Fitting a helical minibinder to a DUF4440 domain

A patch of small hydrophobic side chains bordered by charges poses an awkward chemical problem. Alanines offer little to grip, and the charged groups around them are already well served by water, so a binder has to fit closely and compensate for the water it displaces. The site studied here, on a DUF4440 domain-containing protein from Rhodanobacteraceae, was of this kind. None of the binders was made or assayed, and all structures and outcomes are computed predictions.

Target sequence: MCKPYLFRIGTRCVAVLSMTTLSVHAATAVARAGANETGRSEAAVIAVDQHWLAAELDGDTAWLDGMLLPEYRSVGADGVVHAKAAILAHAVKNRGNDAERRKVDTWLKAHPSGKAVVIHGDTAILTFYDPQLGAANGVRSSDIFVYAGGRWHALYS

Starting binder, 91 residues: MSEEEEEEEEEKIIIKILKKAKEQALKAGDPRLFLDVITDIFEDYPDNSEIYREILEALEEMMKKFPPEEAKEIKEEYEEVMRKREEKKKE

Modelled complex:
Amino acid sequence: MCKPYLFRIGTRCVAVLSMTTLSVHAATAVARAGANETGRSEAAVIAVDQHWLAAELDGDTAWLDGMLLPEYRSVGADGVVHAKAAILAHAVKNRGNDAERRKVDTWLKAHPSGKAVVIHGDTAILTFYDPQLGAANGVRSSDIFVYAGGRWHALYS
Amino acid sequence: MSEEEEEEEEEKIIIKILKKAKEQALKAGDPRLFLDVITDIFEDYPDNSEIYREILEALEEMMKKFPPEEAKEIKEEYEEVMRKREEKKKE
Repeated sequence: MCKPYLFRIGTRCVAVLSMTTLSVHAATAVARAGANETGRSEAAVIAVDQHWLAAELDGDTAWLDGMLLPEYRSVGADGVVHAKAAILAHAVKNRGNDAERRKVDTWLKAHPSGKAVVIHGDTAILTFYDPQLGAANGVRSSDIFVYAGGRWHALYS
Repeated sequence: MSEEEEEEEEEKIIIKILKKAKEQALKAGDPRLFLDVITDIFEDYPDNSEIYREILEALEEMMKKFPPEEAKEIKEEYEEVMRKREEKKKE
């Protein structure tokens, strides 16, 4: 249960609040012109992940429902499992919460995260890491995406 | 859209999510898929909200349909939701 956190991004509880989906400039990355979310590329995977954060903060449940696979699961460091429905419900609660958005934006600027993408066939793994420790030694969390229907879908975190 | 219309729309969306989460928990045989959804949500609504009614009705149905071990966990959550609802009536 993730109640100790002052801020939640979806069901990614833990100290990773800031690291898994809250990469530096994630909200401003949604504003990046020209990001292609439908390509079979590392840039598209990163763009989808950035859109995911923005959608959670905006409460865009229609986009989230289309992006998250029905069987989507995330597991926190405490072993607590969260499903798609929890992400959607928490996103609804974020609507109009400007204070929460400002806290997220401030935190992301203060805590940069490295990103690494591995694509193998229709599977992509996006890994977030502590830039000071590097991708090999500083792994904080990962998102697993599956390409289907012309877009990337989240399967597991 | 007025503030009242936005709140009514939000409640409808949450109820849809709760209904789908209940069905998925029943289909998978895993009550955690529903319990995860409600953990922090019910506290955000007044005691007379349709949200509380939907949650309690879902938990009652799940208690009847899950095996005894899982039904015990569901009953504990039902009692917690009821306890929190009673606390809100005193506010």

The site centred on a target helix carrying Ala85, Ala86, Leu88, Ala89 and Val92, with Asp65, His82, Lys84, Lys93 and Arg95 around them. The starting binder, which served as the initial running best, met this surface with its first and second helices. All mutations were in the binder.

The E10M+I17K substitutions were predicted to reduce affinity for the target sharply. Binder Glu10 had rested against target Val92, and Ile17 against Ala85, Leu88 and Ala89. The mutant had no reliable bound pose. Burying a lysine among hydrocarbon side chains is costly, which offers a likely explanation, although Met10 may have contributed.

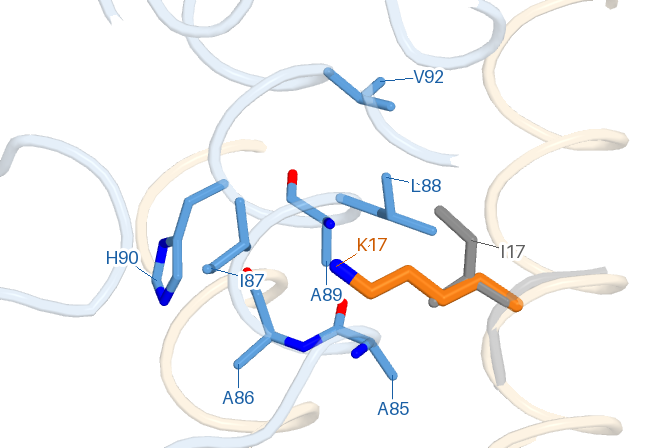
I17K overlaid on the earlier pose near target Ala85, Leu88 and Ala89, with the old side chain gray, the new one orange and target residues blue. Here and below, any dashes link polar atoms that lie close in one sampled model; the description keeps to bonds found in a majority of the models.

Scoring I13V+D40N suggested much poorer binding. Binder Ile13 had only grazed target Thr61, Val92 and Arg95, while Asp40 had a backbone hydrogen bond with Lys93. The mutant could not be placed with confidence. Losing a negative charge near lysine may have mattered, but the contacts did not explain so large an effect.

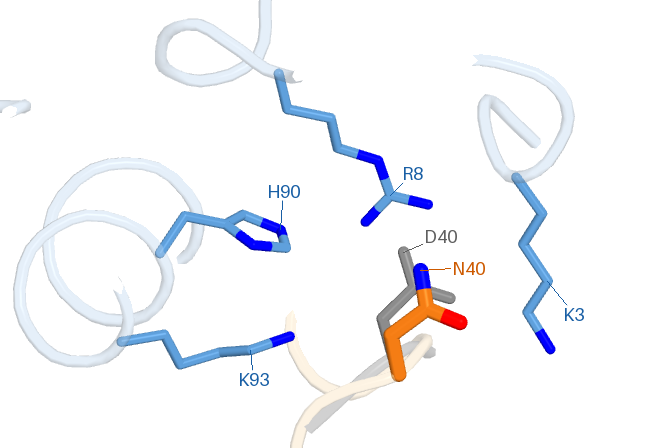
D40N overlaid on the earlier pose near target His90 and Lys93.

Against the running best, the I17V+D44Q mutant lost heavily on predicted affinity. Valine shortened the side chain that had covered target Ala85, Leu88 and Ala89, and glutamine removed the charge behind binder Asp44's salt bridge with target Lys93. Either loss could explain why no dependable complex emerged.

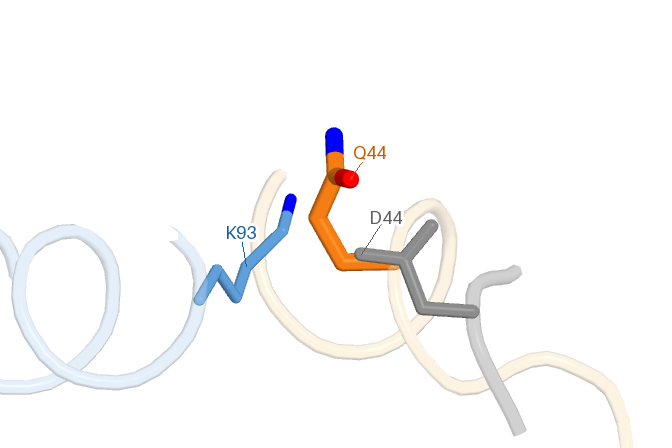
D44Q overlaid on the earlier pose beside target Lys93.

With A21M+V37Y introduced, the computed affinity fell steeply. Binder Val37 had packed against target Ala85, which Ala21 just brushed. Both replacements added bulk over the same small residue and plausibly held the helices away from the target, though the mutant's position was too uncertain to show this.

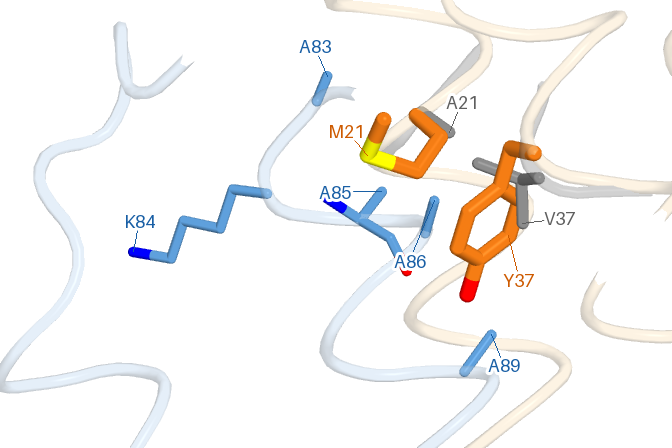
A21M+V37Y overlaid on the earlier pose near target Ala85, Ala86 and Ala89.

When D36E+D40V was introduced into the running best, predicted binding was greatly weakened. Binder Asp36 had lain against target His82, hydrogen bonding to it and to the backbone of Ala83. Glutamate kept the charge but extended its reach, while Val40 put a branched hydrocarbon near target Lys93. Without a credible pose, the two effects could not be separated.

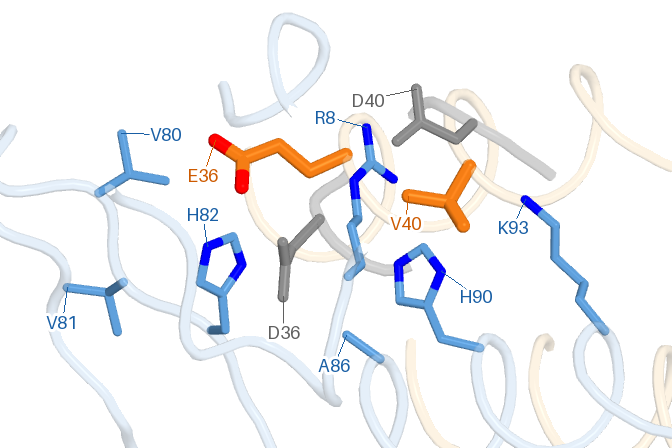
D36E+D40V overlaid on the earlier pose near target His82, His90 and Lys93.

The A21W+Q24E substitutions strongly reduced modelled affinity, leaving the binding geometry unresolved. Binder Ala21 and Gln24 had made only glancing contact with target Ala85 and Pro70, respectively. Glutamate is about the size of glutamine, whereas tryptophan is far larger than alanine, so crowding at position 21 was a reasonable suspicion.

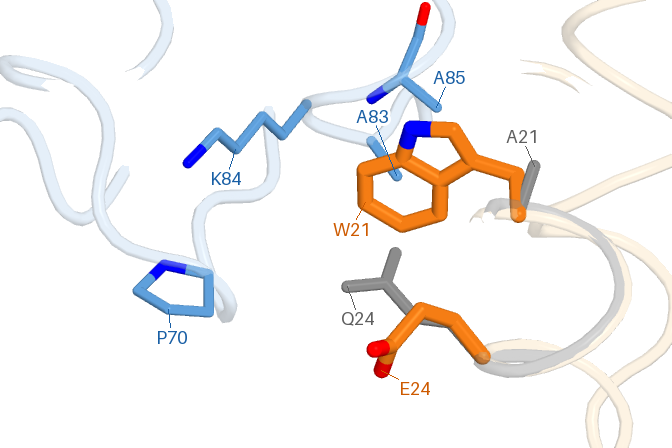
A21W+Q24E overlaid on the earlier pose near target Pro70, Lys84 and Ala85.

Scoring I17M+D36N pointed to far poorer binding, with no trustworthy pose. Methionine kept binder position 17 hydrophobic but traded a compact, branched shape for a flexible chain. Asparagine at 36 removed the charge from the group that had hydrogen bonded to target His82 and Ala83. Either change might have loosened the fit.

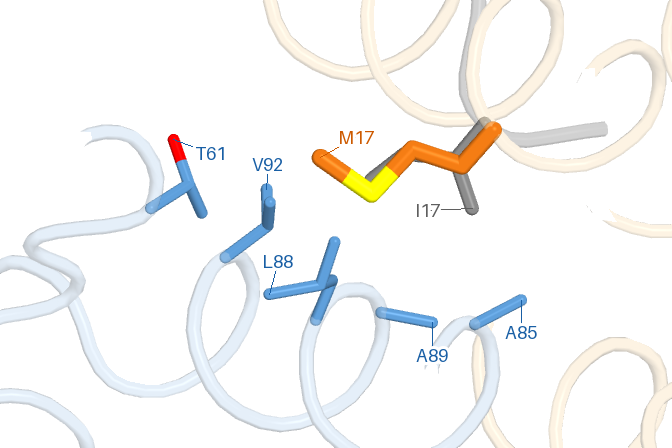
I17M near target Ala85, Leu88, Ala89 and Val92.

Against the running best, the A21N+D40N mutant lost by a wide margin on computed affinity. It put a larger, polar group near the methyl of target Ala85 and neutralized the binder's acid near Lys93. No convincing complex was found, and the sparse original contacts gave little basis for choosing between these causes.

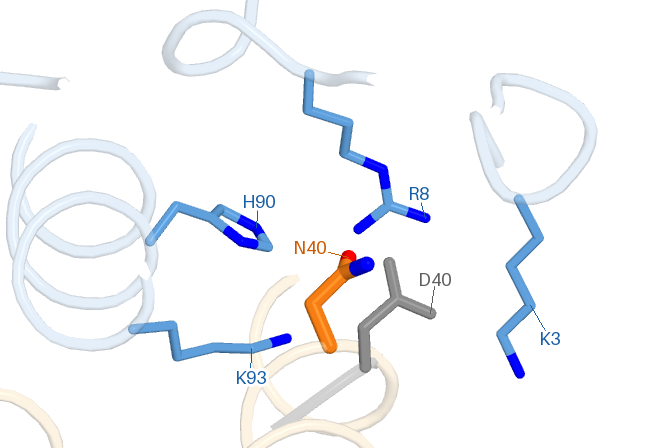
D40N overlaid on the earlier pose near target His90 and Lys93.

With I17V+D36R introduced, predicted affinity dropped markedly, and the binder found no well-defined placement. Valine again offered less surface to the target's hydrophobic patch. Arginine replaced a short hydrogen bond acceptor with a long, positive donor, probably a poor match for the partners Asp36 had found in target His82 and Ala83.

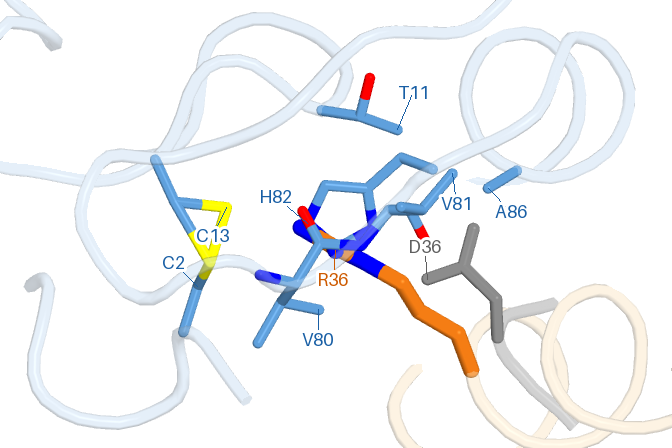
D36R overlaid on the earlier pose near target Val81, His82 and Ala86.

When E10V+I17M was introduced, modelled binding was severely weakened. Both new side chains were hydrophobic, like target Val92 opposite position 10 and Ala85, Leu88 and Ala89 opposite position 17, yet the pose was uncertain. Matching hydrophobic character was apparently not enough, and the shape of Ile17 or the charge of Glu10 may have been needed.

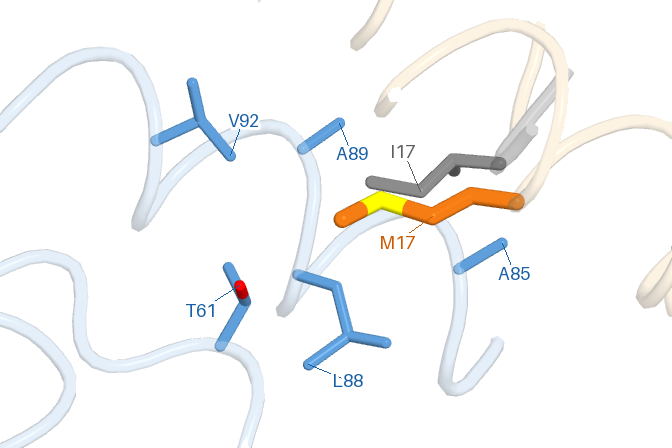
I17M near target Ala85, Leu88, Ala89 and Val92.

The Q24E+I55A substitutions greatly enhanced predicted affinity, and this mutant became the running best. Where binder Gln24 had skimmed target Pro70, Glu24 packed against Ala83 and Ala85 and hydrogen bonded to the backbone of Lys84 and Ala85. A carboxylate suits the exposed backbone NH groups at the start of a helix, and this capping was a plausible source of the gain. The binder shifted, bringing its Lys20 against target Lys84, Ala85 and Leu88 and breaking the salt bridge from Asp44 to Lys93.

Position 55, in the binder's third helix, had no lasting target contact before or after, but an indirect contribution could not be excluded. The result also strengthened the suspicion that Trp21 had been the trouble in A21W+Q24E.

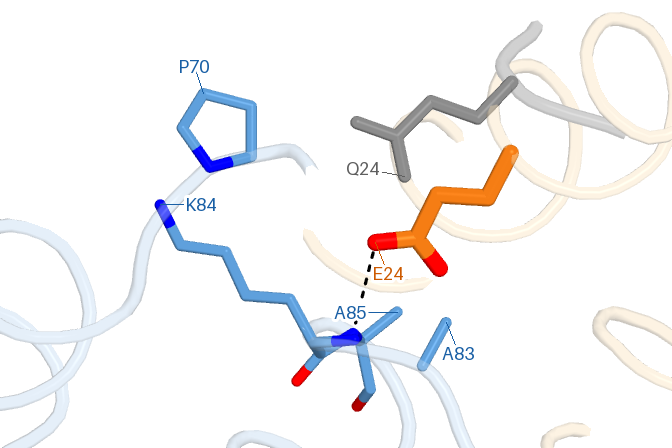
Q24E with target Pro70, Ala83, Lys84 and Ala85.

Scoring I13E+D40A suggested better binding, and both mutations were carried forward. Binder Glu13 replaced isoleucine's marginal contacts with a hydrogen bond to target Thr61, packing on Val92 and a salt bridge to Arg95. Glutamate seemed well suited to this boundary, having a hydrocarbon stem and a charged tip. Ala40 gave up the salt bridge that Asp40 had by then formed with target Lys93, and only brushed His90, so an acid at 40 was dispensable in this setting.

The pose moved again. Binder Ile14 gained contact with target Ala89 and Lys93, and Asp30 paired with Arg73, while Ile17 left Ala89 and Lys20 moved away from Asp65 and Lys84.

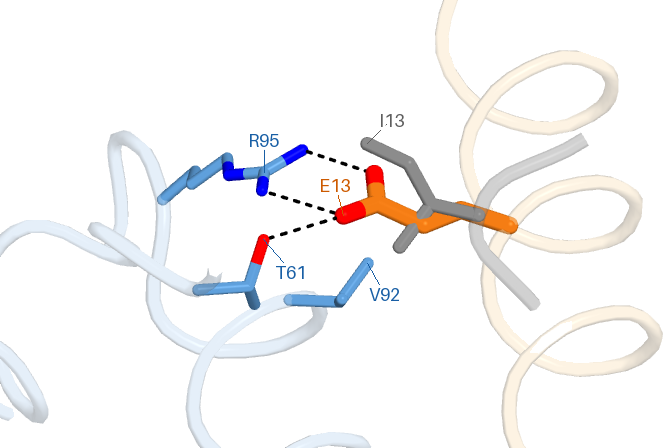
I13E with target Thr61, Val92 and Arg95.

Against the running best, the K20M+D36E mutant won on predicted affinity and took its place. Binder Lys20 no longer had a stable partner, whereas Met20 packed against target Lys84, Ala85 and Leu88. An uncharged chain could presumably cover this surface without repelling Lys84. Glu36 hydrogen bonded to target His82 and kept its packing on His82 and Ala86, but lost the contacts with Ala83.

As the binder resettled, its Glu10 paired with target Arg95 and its Lys16 with Asp65, while the recent Ile14 and Asp30 contacts disappeared. Neither mutation could be credited alone. D36E had fared badly alongside D40V, so its partner mutation or the surrounding design evidently mattered.

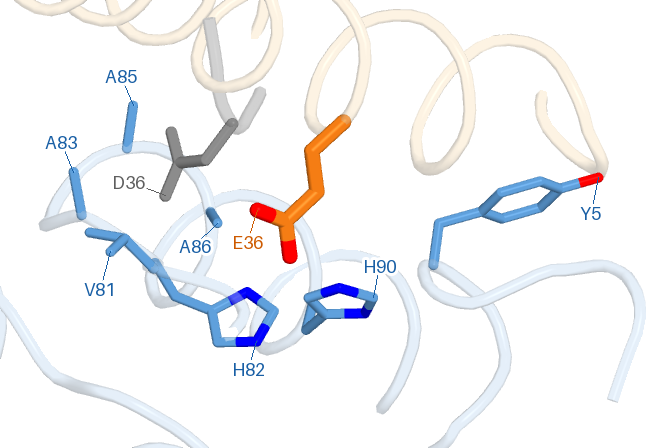
D36E near target His82, Ala83 and Ala86.

With K16S+A28G introduced, computed affinity fell a long way, and no reliable pose remained. Serine could not reproduce the salt bridge from binder Lys16 to target Asp65. Ala28 had scarcely touched target Arg73, but glycine tends to destabilize helices, so it may have done indirect harm.

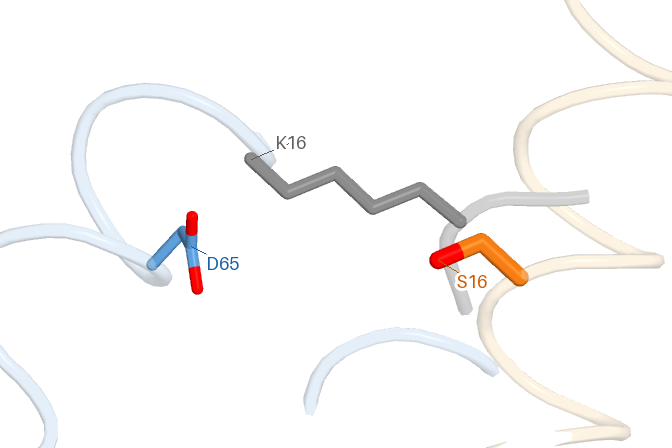
K16S with target Asp65.

When M20R+V37M was introduced into the running best, predicted binding was much weakened. Binder Arg20 formed a salt bridge with target Asp65, but lost methionine's packing and brought positive charge close to Lys84. Met37 kept contact with Ala85 but not Ala86. The shifted binder gained some packing elsewhere while losing the Glu10 and Lys16 salt bridges. Arg20 appeared to take Asp65 from Lys16, a reminder that a new salt bridge may merely displace an old one.

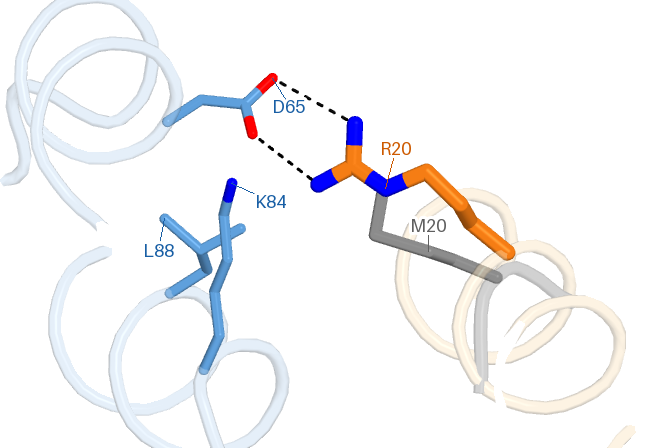
M20R near target Asp65, Lys84 and Leu88, with the old binder overlaid on the new pose.

The I17N+L33M substitutions reduced modelled affinity substantially. Binder Asn17 kept contact with target Leu88 but lost Ala85 and Ala89, and Met33 kept Val81 and Ala83 but lost His82. Binder Glu10 and Glu13 also slipped off Val92, and Glu36 off Ala86. A smaller, polar side chain over the hydrophobic centre probably loosened the interface, though Met33 may have shared the responsibility.

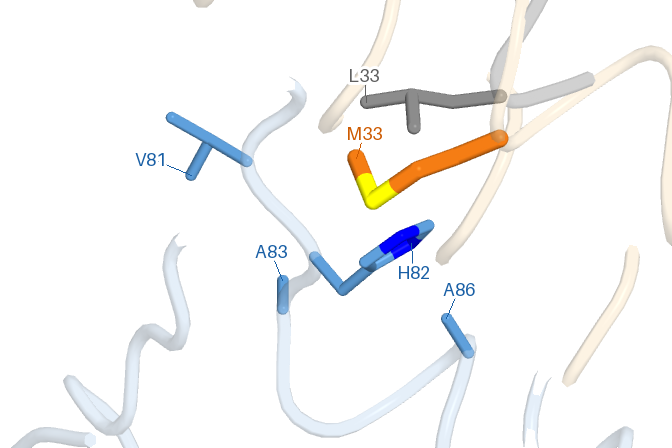
L33M near target Val81, His82 and Ala83, with the old binder overlaid on the new pose.

Scoring K16E+T39Y suggested poorer binding. Reversing the charge at binder position 16 abolished the salt bridge with target Asp65, and neither threonine nor tyrosine at 39 had a persistent target contact. Together with K16S+A28G, this implied that the lysine was useful, although it was never mutated alone.

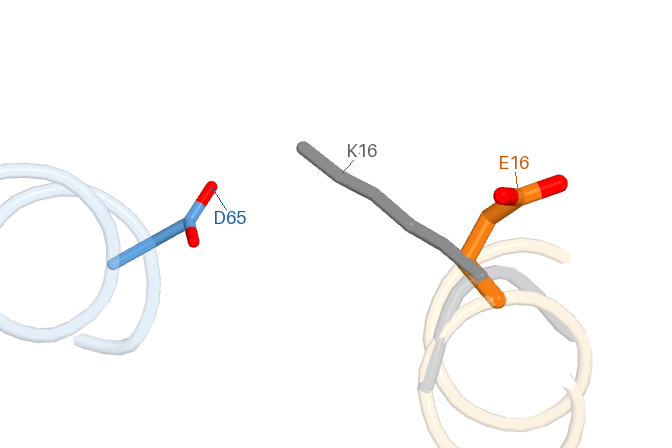
K16E with target Asp65.

The best design overall combined I13E+K20M+Q24E+D36E+D40A+I55A. It was predicted to bind far better than the starting design, with a confidently modelled interface.

Final binder: MSEEEEEEEEEKEIIKILKMAKEEALKAGDPRLFLEVITAIFEDYPDNSEIYREALEALEEMMKKFPPEEAKEIKEEYEEVMRKREEKKKE

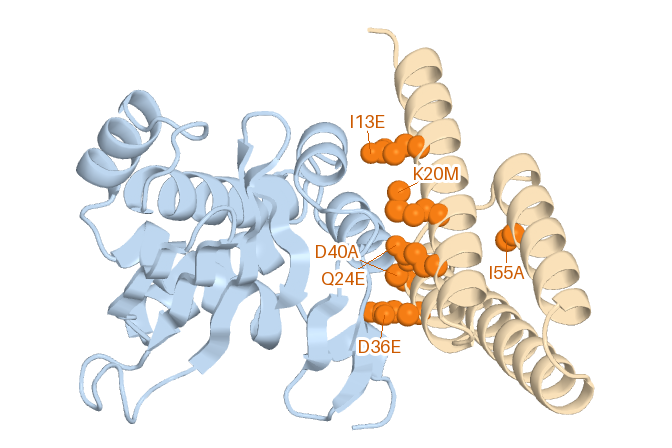
The final complex, with the target pale blue, the binder pale orange and side chains that differ from the start as orange spheres.

The predictions favored a closely fitted hydrophobic centre, with binder Ile17 on target Ala85, Leu88 and Ala89, Met20 on Lys84, Ala85 and Leu88, and Val37 on Ala85 and Ala86. Leu33 covered target Val81 through Ala83, and Ile14 met Val92. Around this centre they favored specific polar partners from the binder: Glu24 for the backbone of target Lys84 and Ala85, Glu36 for His82, Glu10 and Glu13 for Arg95, Glu43 and Asp44 for Lys93, and Lys16 for Asp65.

They disfavored mutants that replaced Ile17, enlarged Ala21 or Val37, removed the positive charge at 16 or put arginine at 20 or 36. Because the mutations came in pairs, each of these preferences remains an inference. Overall, the models favored modest hydrophobic side chains over the target's alanines, with charges placed at the rim to meet a matching partner.